Client: My target is a bacterial DUF488 domain-containing protein: MVASTIGYQDTTLAAFHDTLRQNGVEVLIDVRAIAASRRPGFSKRLLANGIATFGIDYLHLRDLGTPASGRQAAREGRTAEMRAIYEKHLETPEANFAFMELKELVRGGKHICLLCFERDHKSCHRAVLAERLEQGIGAKFIHLEPLPPQP

The starting design is a 72-residue minibinder: HLEFFIQLIERLQKRARRLERSSARRRRRRRPPRGGGEGGPEEEEEEEDEIDDIREAFDRALRVMLRLYRQQ

Co-folded model of the target and the binder:
């Protein structure tokens, strides 16, 4: 099973779309707690409509987003604290159910790609999800990095 | 199994009702007179999206619970 992750920090919408298409992504799974974005095209509705033109499906699993305290820890560079907060969040009924749904989507054979903001997956909660799926069901994750904007 | 989904559904319903009440209060407070430039559609759209996401999660959880019940 092969899956992907992607972040849109420091890239353009066009490069982001190209990266999804060139890597054969079939379903973009949005794991942001807050799907509003000031970056053009990355708010939930616009993002979903944009990738639909390439035949890429969109699903928002909001309960797999990081709680506010975890997002604060990440912004301050405290990655270990963010991960601990996120691991505890995954024990809630809502997040547990959303993770079970994600697991079934990955097992379903379509190429799914996890979306959040950060360019580096290691500083983002999507790394925790990828690690759990790799350990739990043997998925292999490729962490995509779209081209940055040209100066 | 079934008890987990009952708890999940109750939590989702409670969260949705709380968000709907909070959203209604903010709309009344942000109701500017003519010409006011307060309140962006992006924040209102995010609140509506969150409520819709909860309803969709509720529907998916309910379908799983009913499937499990029928298989017993």

How does it sit?

Consultant: All the structures and binding effects here are computed, not measured. The binder's first helix lays F4, F5 and L8 on a target helix around P93 and F97, while its R11 and R15 form salt bridges with target E94 and D63. On the second helix, binder R60, A61 and V64 also meet F97, and an acidic stretch from E45 to D53 faces target K44, R45 and R62.

Client: What does the first step, E46→M + D53→S, do?

Consultant: It is expected to hurt. Binder E46 pairs with target R62 and hydrogen-bonds to the backbone of A35 and A36, whereas methionine finds no lasting contact. Serine touches R62 but gives up D53's salt bridges. The binder shifts, and its new contacts apparently don't compensate.

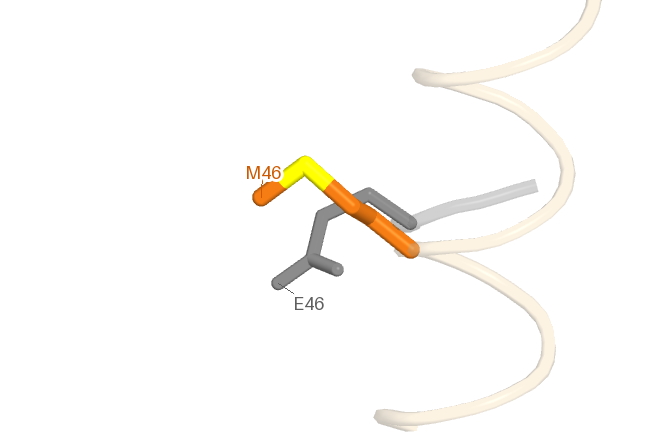
E46→M, with the old binder laid onto the new pose; close-ups show old side chains gray, new ones orange and any target residues blue. Only one of the repeated predictions is pictured each time, with dashes for its possible hydrogen bonds; the text goes by what most predictions agree on, which may be fewer bonds.

Client: And E45→D + E50→Y?

Consultant: Predicted binding is far worse. Binder E45 pairs with target R45, and E50 rests against target R62. A shorter acid might not reach, or tyrosine might crowd the site, but the variant has no reliable pose to settle it.

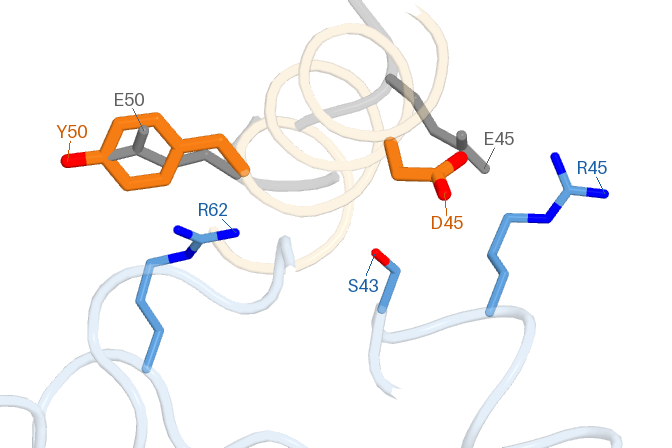
E50→Y and E45→D with target S43, R45 and R62.

Client: What about H1→M?

Consultant: No real change is expected. Neither residue at this end of the binder holds on to the target. The starting design remains the baseline.

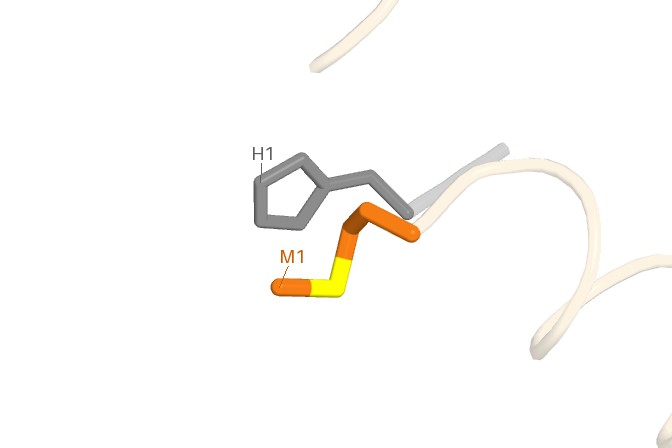
A close-up of H1→M.

Client: How does L12→A + D53→E fare?

Consultant: It is predicted to bind far worse, with no dependable placement. Binder D53 bridges to target K44 and R62 and hydrogen-bonds to H60, a network that longer glutamate may not fit. Binder L12 only grazes the target but could support the fold, so either mutation may be responsible.

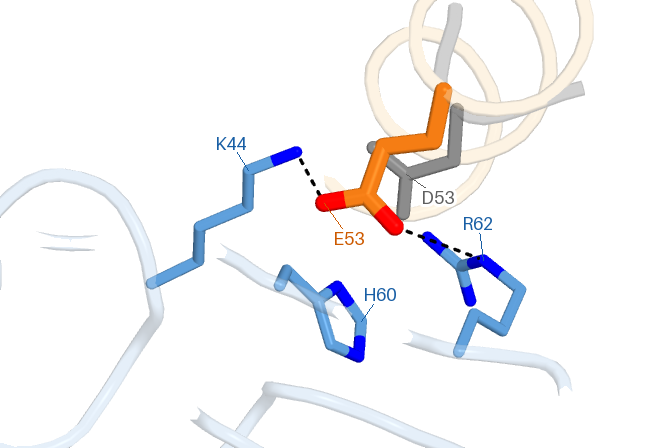
D53→E beside target K44, H60 and R62.

Client: And E50→T + R60→I?

Consultant: Predicted binding stays about level. Threonine loses touch with target R62, and isoleucine lies against target E101 without arginine's salt bridge. The binder shifts and its D49 pairs with R62, which may offset the losses. The baseline stays.

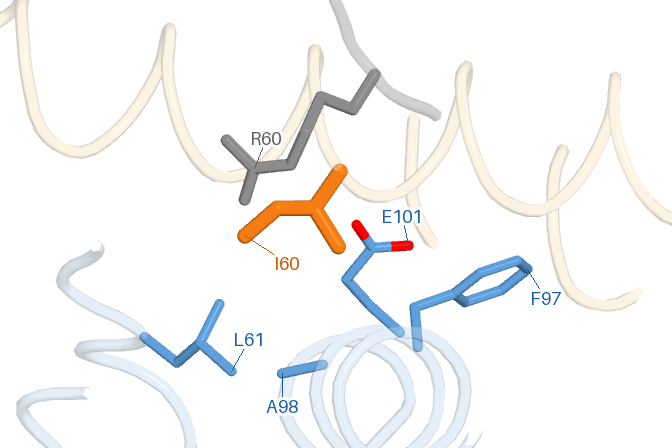
R60→I with target L61, F97, A98 and E101.

Client: What comes of R11→K + R15→Q + E45→V?

Consultant: This step is expected to hurt badly. All three original residues form salt bridges, to target E94, D63 and R45 respectively, and only lysine keeps a charge. Lost charge pairing is a plausible cause, though the new pose is uncertain.

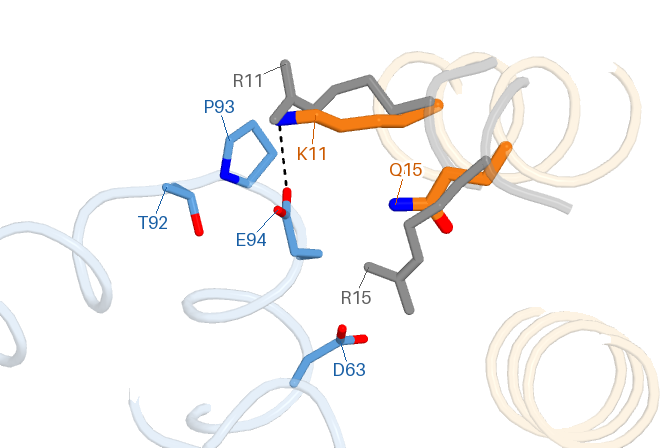
R11→K and R15→Q with target D63, T92, P93 and E94.

Client: How about E45→R + E46→Q + R60→N?

Consultant: Much worse binding is predicted, without a trustworthy pose. The new arginine could repel the target's own R45, while the neutral amides cannot keep the salt bridges to target R62 and E101. Their effects can't be separated.

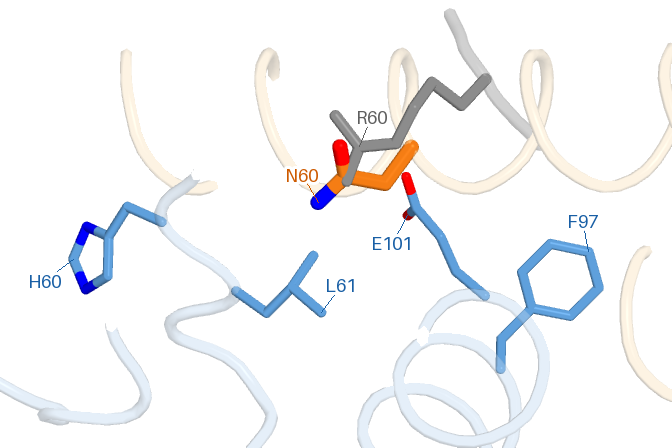
R60→N near target H60, L61, F97 and E101.

Client: And R11→Y + A61→Y?

Consultant: That pair is expected to hurt greatly. Tyrosine cannot replace binder R11's charge against target E94, and may be too bulky where binder A61 meets target F97. With no clear placement, both remain inferences.

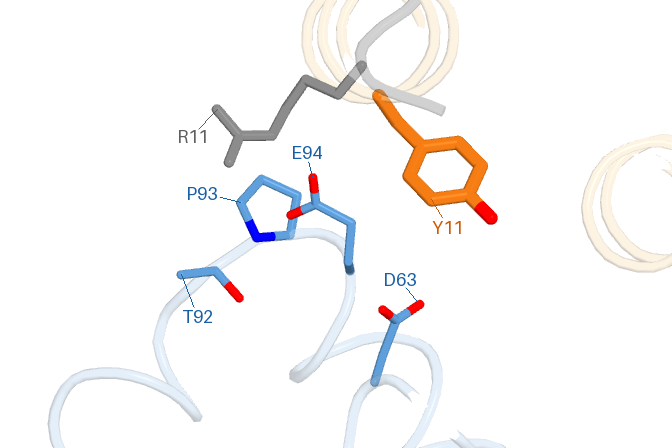
R11→Y, laid onto the earlier design's pose, with target D63, T92, P93 and E94.

Client: What does I6→R + E50→H + A57→V do?

Consultant: It is expected to help, and all three mutations enter the baseline. Binder A57 only brushes target F97, whereas the larger valine packs against it. Histidine keeps the contact with target R62, and binder position 6 stays off the interface. Fuller hydrophobic packing may explain the gain, but valine isn't tested alone.

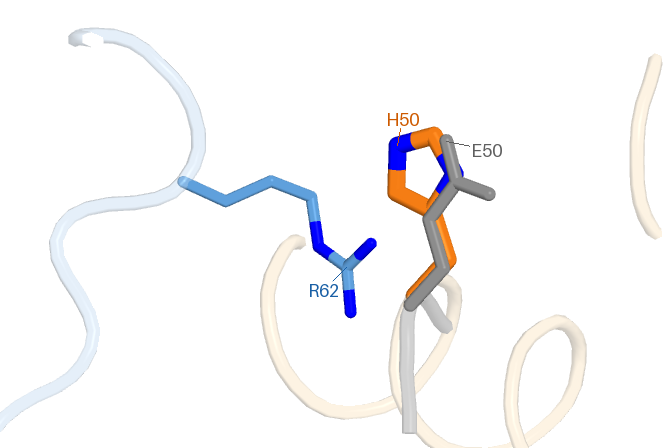
E50→H next to target R62.

Client: From there, F5→N + R60→V?

Consultant: The variant is predicted to bind far worse and finds no convincing pose. Binder F5 and R60 both cover target F97, and R60 pairs with target E101. Since isoleucine at 60 is tolerated in an earlier combination, I suspect the loss of F5's ring, without proof.

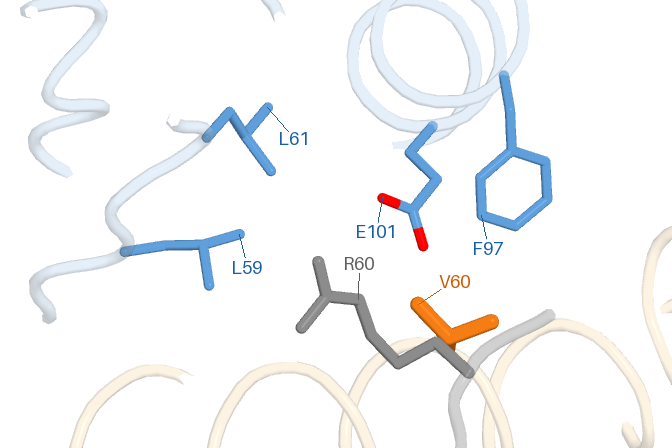
R60→V with target L59, L61, F97 and E101.

Client: And R11→L + A61→E?

Consultant: Expect it to hurt severely. Leucine cannot form binder R11's salt bridge with target E94, and glutamate would put a charge against the nonpolar ring of target F97. Either might explain why the pose becomes unreliable.

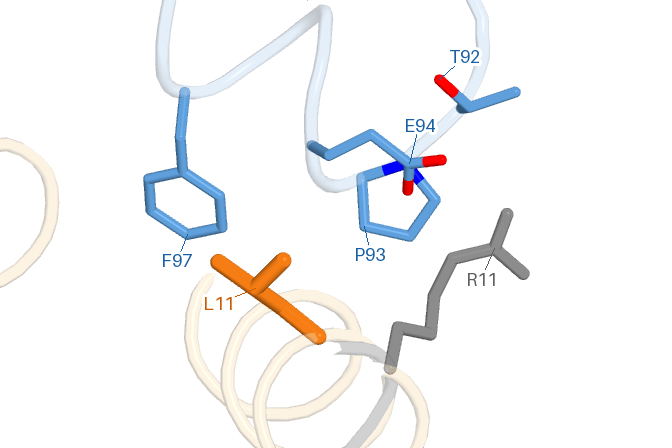
R11→L with target T92, P93, E94 and F97.

Client: What about E46→L + H50→N + R60→E?

Consultant: Modelled binding is far worse, with the placement in doubt. Leucine cannot make binder E46's polar bonds to target A35 and R62, asparagine alters another R62 contact, and glutamate at 60 could repel target E101.

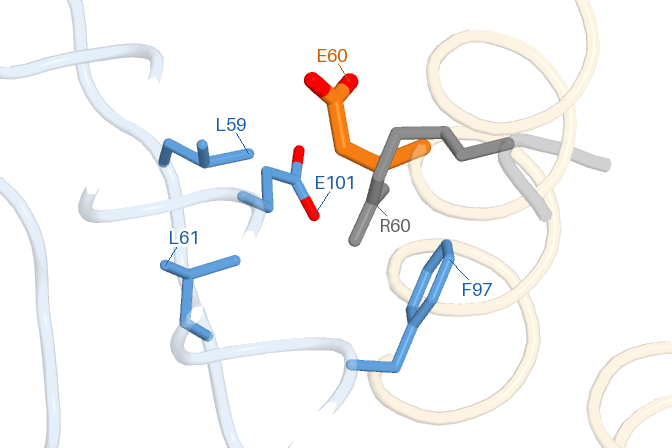
R60→E with target L59, L61, F97 and E101.

Client: How does E42→L fare?

Consultant: It is predicted to bind better and becomes the baseline. Glutamate here on the binder's second helix has no stable partner, but leucine lies against target A36, probably a good match for that nonpolar side chain. Binder E46 also regains a hydrogen bond to A36's backbone, although binder D53 loses its bonds to target K44 and H60.

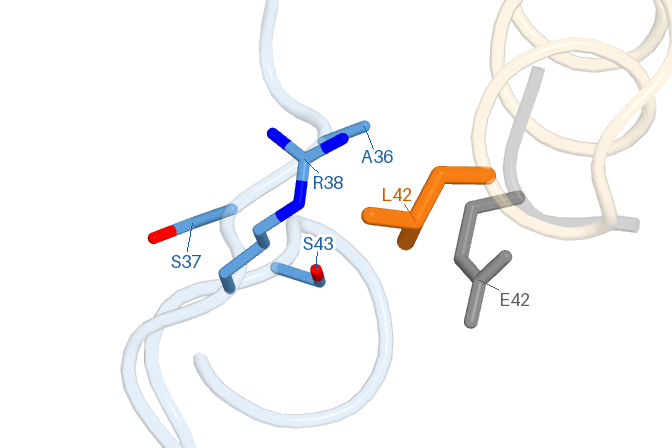
E42→L with target A36, S37, R38 and S43.

Client: And F5→Y + Q7→V + G39→D?

Consultant: The prediction is essentially unchanged, so the baseline stands. Tyrosine keeps an aromatic ring on target F97, binder position 7 still skims target P93, and position 39, in the binder's loop, stays free. Binder E46's backbone bonds and V64's packing drop out at no evident net cost.

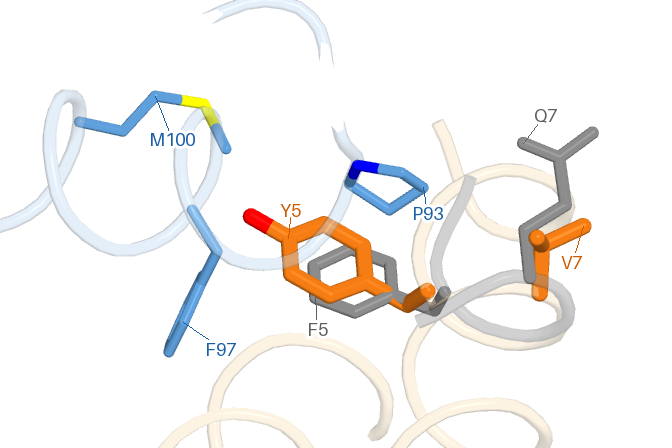
F5→Y and Q7→V with target P93, F97 and M100.

Client: What does D49→Y do?

Consultant: This single mutation is expected to hurt a great deal. In the baseline, binder D49 forms a salt bridge with target R45. Tyrosine removes the charge and adds bulk, and without a credible pose I can't say which matters more.

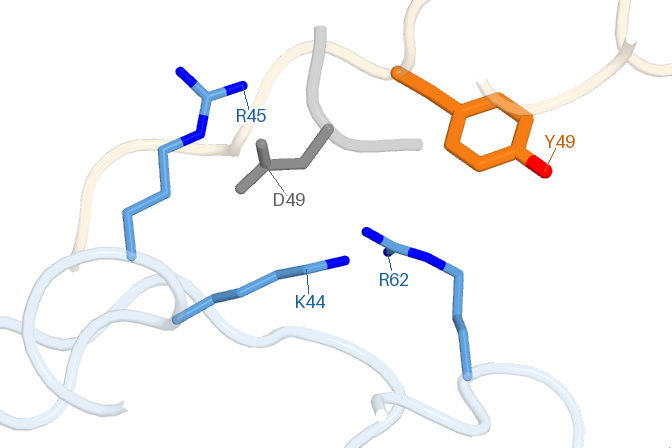
D49→Y, laid onto the earlier design's pose, with target K44, R45 and R62.

Client: And I9→L + F58→I?

Consultant: Better binding is predicted, and both mutations are kept. Neither position engages the target before or after, so direct contacts don't explain it. Elsewhere, binder E48 gains a salt bridge with target R45, while binder D49 and D53 engage target K44. Repacking within the binder might seat these acids better.

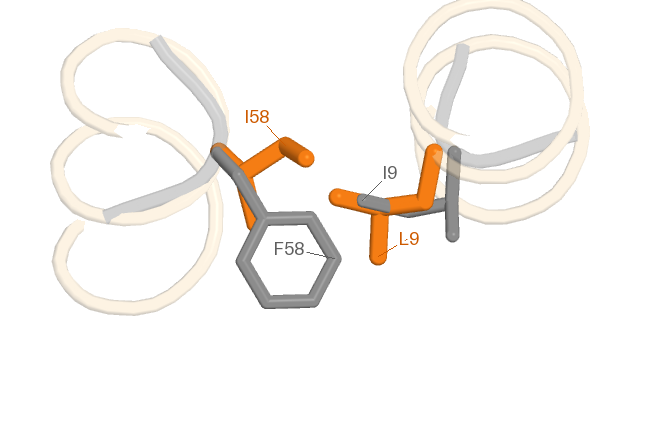
A close-up of I9→L and F58→I.

Client: Which design is best overall?

Consultant: That one, predicted to bind far better than the start, with a confidently modelled interface. It carries I6→R + I9→L + E42→L + E50→H + A57→V + F58→I: HLEFFRQLLERLQKRARRLERSSARRRRRRRPPRGGGEGGPLEEEEEEDHIDDIREVIDRALRVMLRLYRQQ

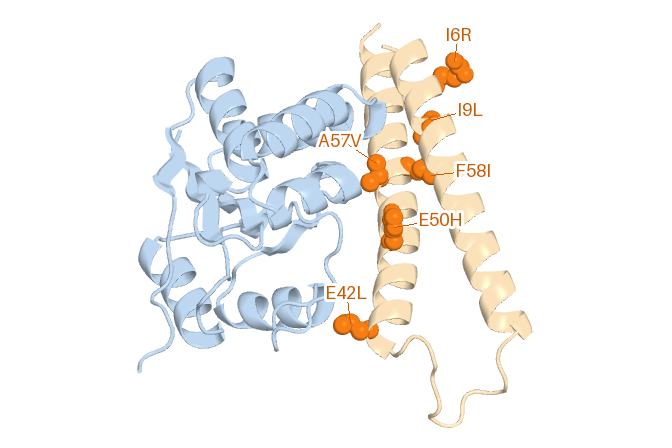
The whole final complex, target pale blue and binder pale orange, with side chains that differ from the start as orange spheres.

Client: So what does this target want from a binder?

Consultant: The predictions favor a hydrophobic cover over target F97, made from binder F4, F5, L8, V57, A61 and V64. Position 5 seems to suit an aromatic ring, and 61 a small side chain. Leucine at binder position 42 adds a nonpolar contact with target A36, the only gain traced to a single mutation.

They also favor matched charges: binder acids E46, E48, D49 and D53 facing target K44, R45 and R62, with E46 also reaching the target's loop backbone, and binder R11, R15 and R60 facing target E94, D63 and E101. Binder positions 50 and 60 show some latitude.

They argue against tyrosine at binder position 49 and, less firmly because those mutations come in groups, against stripping the paired charges, changing E45 or D53, putting a small polar residue at 5, or adding bulk or charge at 61.